# Designing a nanobody against a molybdopterin synthase subunit

The target is the sulfur carrier subunit of molybdopterin synthase from *Artemia franciscana*, and the binder is a 125-residue nanobody. Every structure and outcome here is computed, and none has been confirmed by experiment.

Target sequence: MNPLLYTGVMKTVKTLFFASAKQSVGLTESVISLEKDNYLGRELLDLIIQQFRELEELRPSLTLAVNEEYISLDDTLHAETIFEVAVIPPLSGG

Starting nanobody: QVQLVESGGGSVQAGGSLRLSCAASGKTFSINTMGWFRQAPGKEREGVAALWTRLGYTYYADSVKGRFTVSLDNAKNTVYLQMNSLKPEDTALYYCAAKNRVATEPLKAEKYDYWGQGTQVTVSA

Predicted starting complex, target first:
């Protein structure tokens, strides 16, 4: 990536969709842009759903993994350390 | 520090079944992905099946879907690969692998941290 294309605080993060999230969005992979230095897990989820509105109905049940680590909605995340976010709904029917 | 020990390999005729076991020991509570890989002579190691231990998602190579089932017994820290309807092309050295993290590419070998020694499966026509 060309560094001259970056804005000051913007960071591009790979976003992966699994199962019903993938079906809803119609993509296996996309990107989001982080503009703040820090995010709560819930703020990261809000940002993702704001860009991928198809996920709104799944919101109460989604689990996020950041850099392949499960996170809670109350975790504080530093944007500079986030390279990948996985959007993971629960298995349906148990 | 995780150790993986495979067992259950052997010889079977086409159409038969085998169940492989992979016993994990050490810091097993930190494992979030378990996988099965295989390598036939002259071929690259390939992913066969994988499981996310917390959320229960399973993943399978297309060549084994419907025939193989991966499962986990948390009480024994053991993952199983039930292999049914075996074919000669399933002949390979089968490896158990584990990763501390949630492998988002579960069938890619380079994503895994710990490996067993392998157990041979031979399927005769």

Numbering runs sequentially along each chain, not by an antibody scheme. The target site combines a hydrophobic strand surface (Leu16, Phe18, Ile88) with nearby polar residues (Thr63, Glu84). One target loop adds Glu68, Glu69 and Tyr70, and another adds Pro89, Pro90 and Leu91. The nanobody meets this site mainly through its CDR2 and CDR3 loops. Each round mutates the running best, the most favorable nanobody so far.

## Round 1: Gly56Val/Val102Tyr

Once Gly56Val/Val102Tyr is introduced, the nanobody is predicted to become a much weaker binder. In the starting design, binder Val102 lies against target Glu68 and Tyr70 and forms a backbone-to-backbone hydrogen bond with Glu68, while binder Gly56 only grazes target Leu91. The variant cannot be placed reliably on the target. Tyrosine may be too bulky, or valine may strain CDR2, and neither is kept.

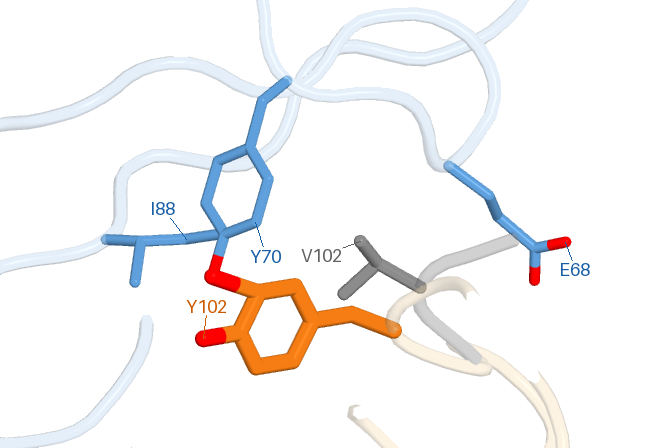
Val102Tyr near target Glu68, Tyr70 and Ile88, with the old side chain in gray, the new one in orange and target residues in blue. In every panel, a dashed line is a polar contact in that particular model; the description keeps to bonds found in a majority of the models.

## Round 2: Leu55Tyr/Val102Lys

All told, the Leu55Tyr/Val102Lys variant is expected to bind far more weakly. Binder Leu55 normally nestles among target Thr63, Tyr70 and Ile88, and binder Val102 leans on the same tyrosine. With both replaced, no convincing complex emerges. A large ring and a long charged chain may fit poorly where compact nonpolar groups sat. The starting design remains the running best.

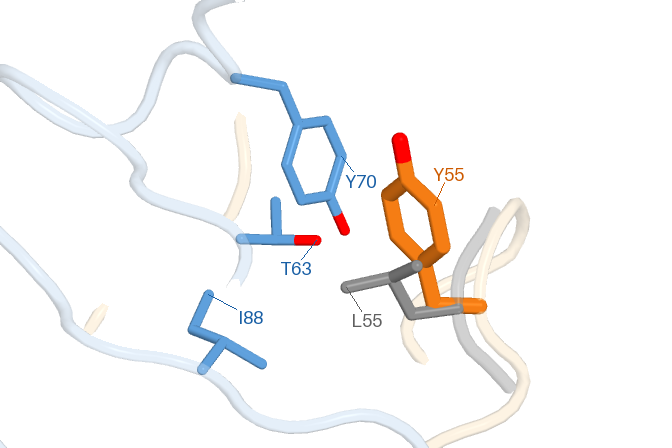
Leu55Tyr overlaid on the earlier design's pose, beside target Thr63, Tyr70 and Ile88.

## Round 3: Arg101Lys/Lys108Ile

Within the binder, the Arg101Lys/Lys108Ile change increases predicted affinity. Lys101 in CDR3 keeps the arginine's packing against target Glu68 and Glu69 and its salt bridge to Glu69, but gives up a hydrogen bond to the backbone of target Asn67. Binder position 108 makes no lasting contact before or after. The contacts therefore do not explain the gain, and neither mutation can be credited alone. Both carry forward.

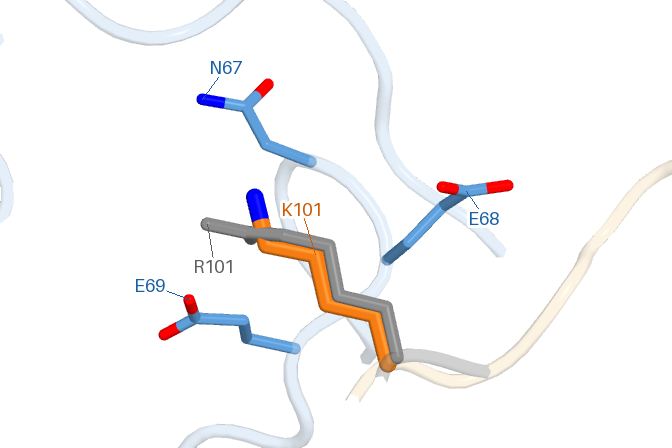
Arg101Lys beside target Asn67, Glu68 and Glu69.

## Round 4: Tyr57Ser

With Tyr57Ser introduced, the nanobody is modelled as a tighter binder. The CDR2 tyrosine covers target Ala19, Ile88 and Leu91 and hydrogen-bonds to the Pro89 backbone. Serine gives up that packing but bonds to the backbones of both Pro89 and Leu91.

Binder Leu55 now reaches target Pro90 and forms a backbone hydrogen bond with Leu91, and binder Tyr59 meets target Phe18. Meanwhile, binder Thr104 loses its contact with Phe18 and its hydrogen bonds to target Glu68. A closer fit of CDR2 plausibly outweighs these losses. Ser57 joins the running best.

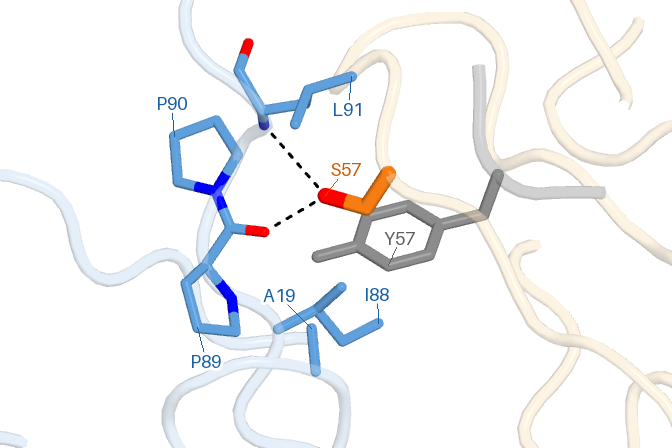
Tyr57Ser with target Ala19, Ile88, Pro89, Pro90 and Leu91.

## Round 5: Trp52His/Thr104Ser

The Trp52His/Thr104Ser variant is predicted to bind much more weakly. In the running best, binder Trp52 spans target Phe18 and Ile88, while binder Thr104 touches target Leu16 and Glu84 and hydrogen-bonds to the latter. Both mutations remove nonpolar surface, which may be why the variant finds no dependable binding position. It is discarded.

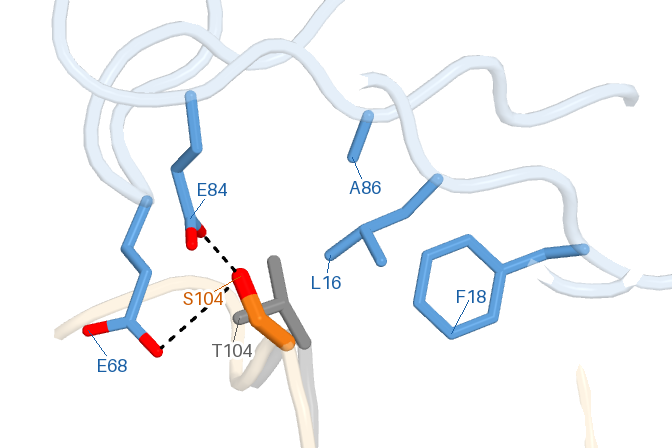
Thr104Ser among target Leu16, Phe18, Glu68, Glu84 and Ala86.

## Round 6: Trp52Thr/Tyr59Thr

The Trp52Thr/Tyr59Thr change sharply decreases computed affinity. Both original rings rest on target Phe18, and the tryptophan also reaches target Ile88. Short threonines probably cannot cover this hydrophobic patch, although the variant's placement is too uncertain to inspect. The running best stands.

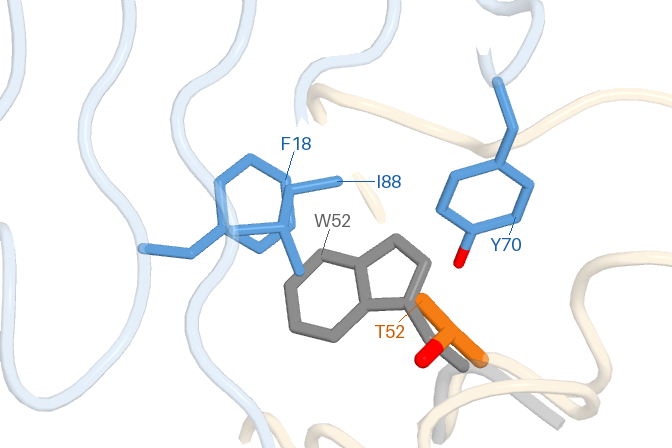
Trp52Thr near target Phe18, Tyr70 and Ile88.

## Round 7: Gly56Ile/Ala103Ser

Once Gly56Ile/Ala103Ser is introduced, predicted binding becomes much weaker. Before and after, binder position 56 only brushes target Leu91, and position 103 only brushes target Glu68. Nearby, binder Ser57 gains contact with target Pro90, but binder Leu55 loses its backbone hydrogen bond to Leu91. Glycine permits backbone shapes that isoleucine resists, so CDR2 may be distorted, though the new serine could also contribute. Both mutations are dropped.

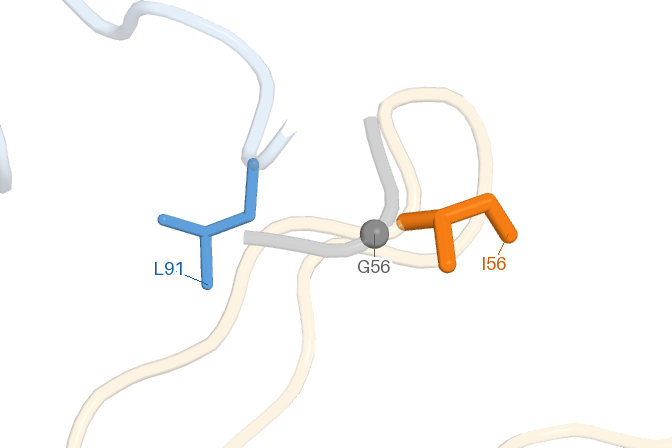
Gly56Ile beside target Leu91.

## Round 8: Lys101Asn/Val102Asn

All told, the Lys101Asn/Val102Asn variant is expected to bind far more weakly. Binder Lys101 supplies the salt bridge to target Glu69, and binder Val102 at this stage sits against target Ala65, Glu68 and Tyr70. Asparagine offers neither the charge of one nor the nonpolar surface of the other, a possible reason why no well-defined complex results. The running best is unchanged.

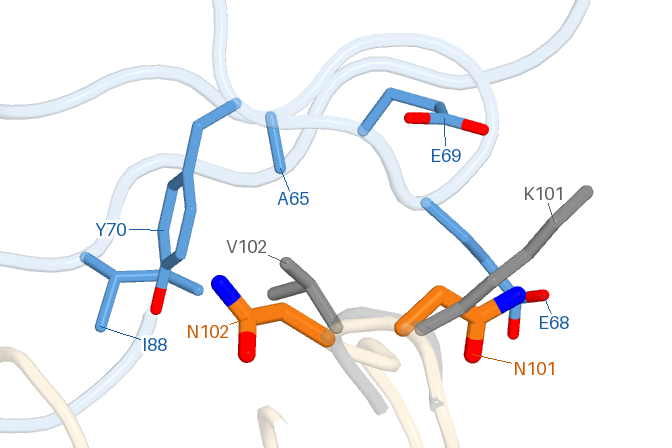
Lys101Asn/Val102Asn overlaid on the earlier design's pose, with target Ala65, Glu68, Glu69, Tyr70 and Ile88.

## Round 9: Ser57Phe

Within the binder, Ser57Phe greatly decreases predicted affinity. Phenylalanine lies across target Ala19 and Ile88 through Leu91, but its ring cannot make serine's hydrogen bonds. Binder Thr104 regains its contacts with target Phe18 and Glu68. However, binder Leu55 loses its links to target Pro90 and Leu91, and binder Val102 leaves target Ala65. Broad packing seems a poor substitute for hydrogen bonding to this loop, so Ser57 stays.

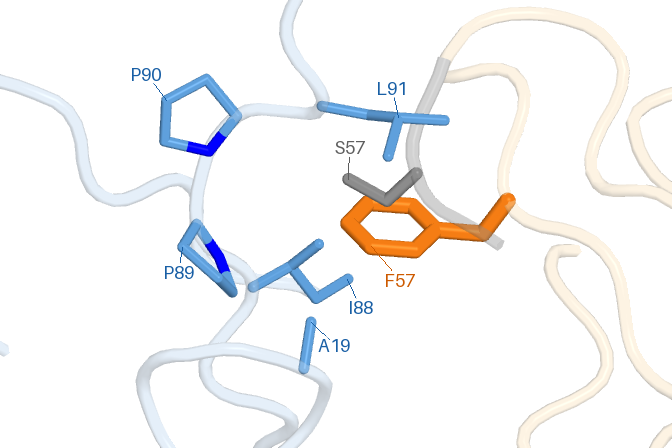
Ser57Phe against target Ala19 and Ile88 through Leu91.

## Round 10: Ser57His/Tyr59Phe

Once Ser57His/Tyr59Phe is introduced, the nanobody is predicted to bind more tightly. His57 packs against target Ile88 and Leu91 and keeps the hydrogen bond to the Pro89 backbone, though not the one to Leu91. Phe59 rests on target Phe18 as tyrosine did.

The gains at binder Thr104 and the losses at Leu55 and Val102 match those of round 9, so they cannot by themselves explain the opposite outcome. Histidine's ability to combine packing with hydrogen bonding is a plausible cause, but its effect is not separated from that of Phe59. Both enter the running best.

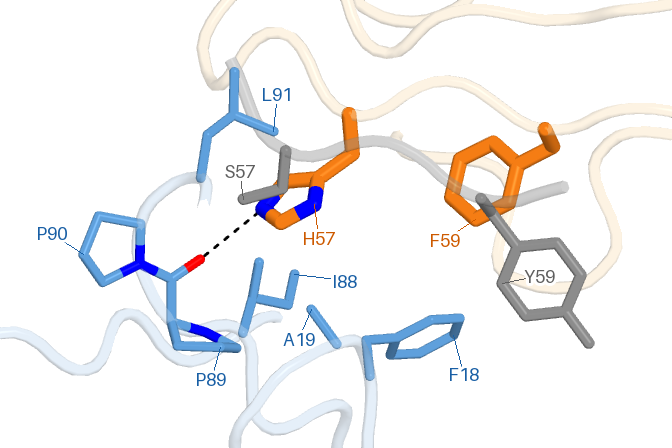
Ser57His/Tyr59Phe with target Phe18, Ala19 and Ile88 through Leu91.

## Round 11: Trp52Met

The Trp52Met variant is computed to bind more weakly. Methionine still reaches target Phe18 and Ile88, but binder His57 loses contact with Ile88, and binder Lys101 loses its salt bridge to target Glu69. A flexible chain may support the surrounding interface less well than a broad, rigid ring. Trp52 is retained.

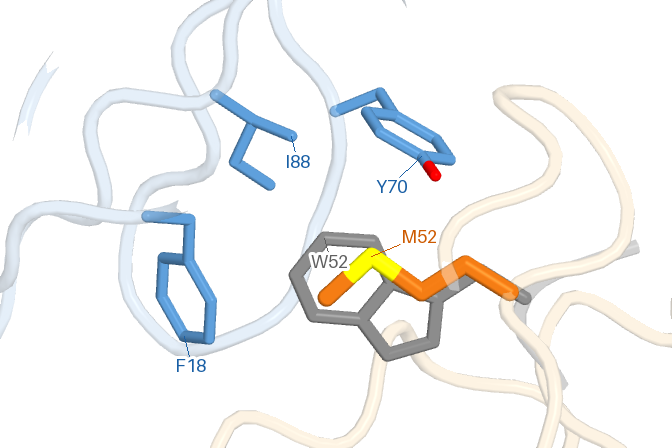
Trp52Met beside target Phe18, Tyr70 and Ile88.

## Round 12: Asn32Val/Glu105Pro

The Asn32Val/Glu105Pro change decreases modelled affinity. In CDR1, Asn32 packs against target Tyr70, which valine hardly reaches. In CDR3, proline loses the glutamate's faint contact with target Glu68. Binder Lys111 gains a salt bridge to Glu68, but binder Thr104 loses a hydrogen bond to that residue, along with its packing against target Leu16 and Glu84. Proline may be displacing its neighbor by restricting the backbone. Neither mutation is kept.

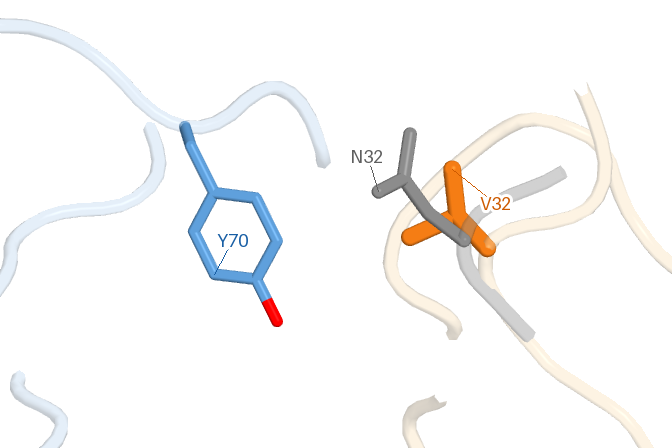
Asn32Val next to target Tyr70.

## Round 13: Leu55Ile/Phe59Tyr

With Leu55Ile/Phe59Tyr introduced, the nanobody is expected to be a weaker binder. Ile55 touches the same target residues as leucine (Thr63, Tyr70 and Ile88), and Tyr59 still meets target Phe18. The visible loss is the packing of binder His57 against Ile88. Altered branching or the restored hydroxyl could shift CDR2, and this pair cannot tell us which. The running best stands.

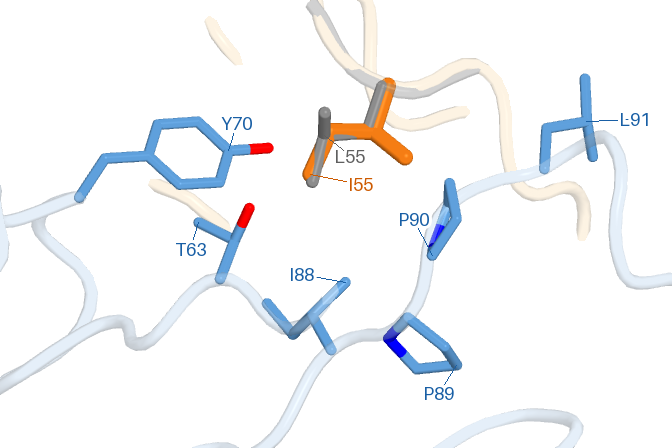
Leu55Ile among target Thr63, Tyr70 and Ile88 through Leu91.

## Round 14: Trp52Phe

All told, the Trp52Phe variant is predicted to bind more weakly. Phenylalanine keeps the contact with target Phe18 but no longer reaches target Ile88. Read together with round 11, this suggests that tryptophan's size and shape matter beyond its being aromatic or hydrophobic. Trp52 stays.

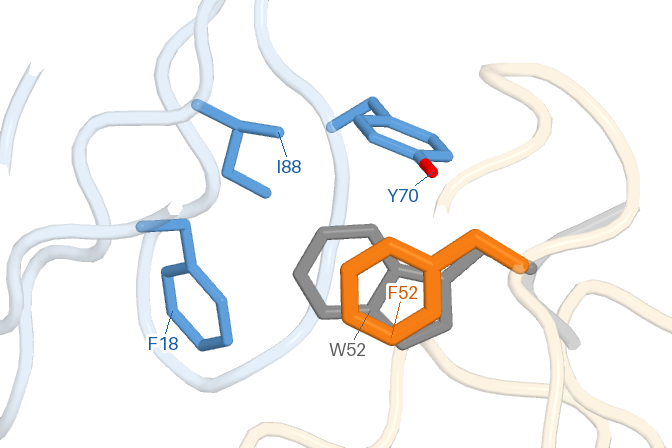
Trp52Phe with target Phe18, Tyr70 and Ile88.

## Round 15: Val102Phe/Thr104Arg

Within the binder, Val102Phe/Thr104Arg greatly decreases expected affinity. In the running best, Val102 fits against target Glu68 and Tyr70, while Thr104 packs against target Leu16, Phe18 and Glu84 and hydrogen-bonds to both glutamates. The variant has no trustworthy docked arrangement. Arginine's charge complements glutamate, but these large side chains probably crowd a closely fitted stretch. Both are rejected.

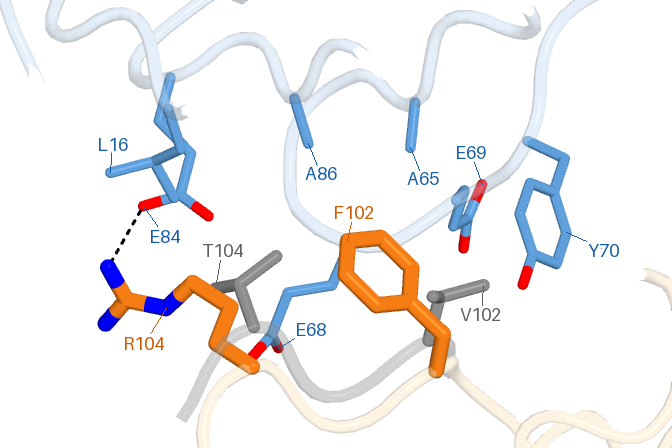
Val102Phe/Thr104Arg with target residues including Leu16, Glu68, Tyr70 and Glu84.

## Round 16: Gly56Ser/Thr104Ser

Once Gly56Ser/Thr104Ser is introduced, modelled binding becomes far weaker. Ser56, like glycine, only skims target Leu91. Ser104 touches target Glu68, keeps its backbone hydrogen bond there and still bonds to target Glu84. However, it loses the side-chain bond to Glu68 and the packing against target Leu16, Phe18 and Glu84. The salt bridge from binder Lys101 to target Glu69 also disappears. Threonine's methyl group appears valuable, though replacing glycine may share the blame. The variant is set aside.

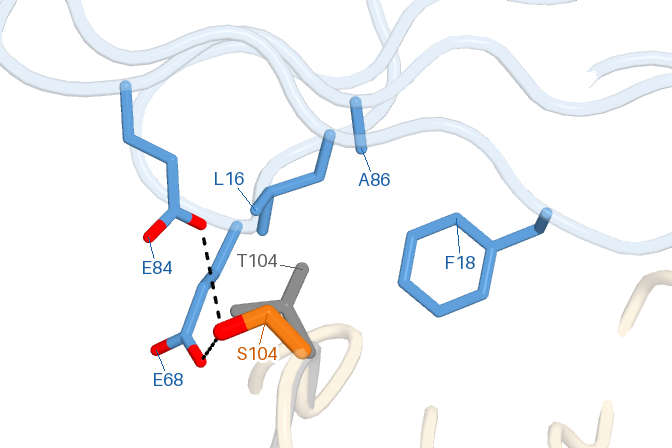
Thr104Ser beside target Leu16, Phe18, Glu68, Glu84 and Ala86.

## Round 17: His57Phe/Val102Tyr

The His57Phe/Val102Tyr variant is predicted to bind much more weakly. Its position on the target is unresolved, so we reason from the old contacts. Phenylalanine cannot reproduce histidine's hydrogen bond to target Pro89, and tyrosine may overfill valine's place beside target Glu68 and Tyr70. Neither carries forward.

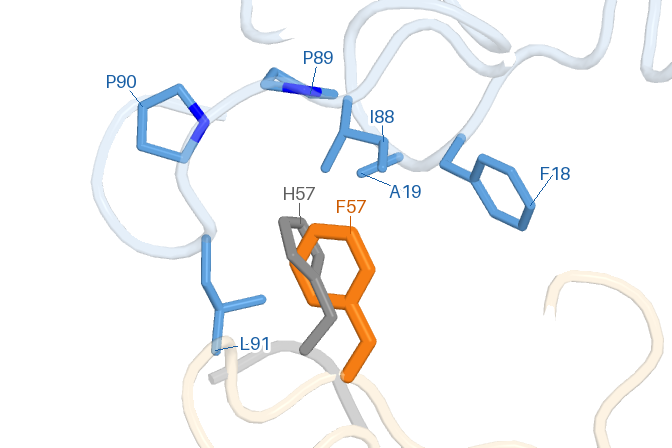
His57Phe near target Phe18, Ala19 and Ile88 through Leu91.

## The final design

The overall best is the round 10 design, Tyr57His/Tyr59Phe/Arg101Lys/Lys108Ile relative to the start. Its interface is modelled with confidence, and its predicted binding is far better than that of the starting nanobody.

Final sequence: QVQLVESGGGSVQAGGSLRLSCAASGKTFSINTMGWFRQAPGKEREGVAALWTRLGHTFYADSVKGRFTVSLDNAKNTVYLQMNSLKPEDTALYYCAAKNKVATEPLIAEKYDYWGQGTQVTVSA

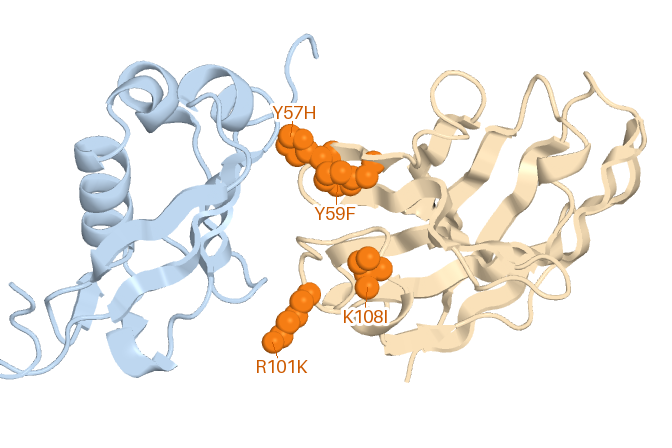
The whole final complex, with the target in pale blue, the binder in pale orange and side chains that differ from the start as orange spheres.

## What this target wants from a binder

Over target Phe18 and Ile88, the predictions favor broad hydrophobic cover from binder Trp52, supported by Leu55 and Phe59. At binder position 57, they favor a side chain that can hydrogen-bond to the target Pro89 backbone. Serine outperforms tyrosine there, and histidine paired with Phe59 does best.

Along the target's acidic loop, the favored design places positive charges at binder positions 99 and 101, facing Glu68 and Glu69 respectively. Binder Asn32, Arg54, Leu55 and the compact Val102 gather around target Tyr70. Binder Thr104 serves a mixed surface, offering nonpolar contact to target Leu16 and Phe18 and hydrogen bonds to target Glu68 and Glu84.

The predictions argue most directly against shrinking binder Trp52 or placing phenylalanine at position 57. Every variant that replaces binder Gly56, Val102 or Thr104 also fares far worse. Those replacements always come with a second mutation, so individual blame is uncertain, but the predictions favor leaving all three in place.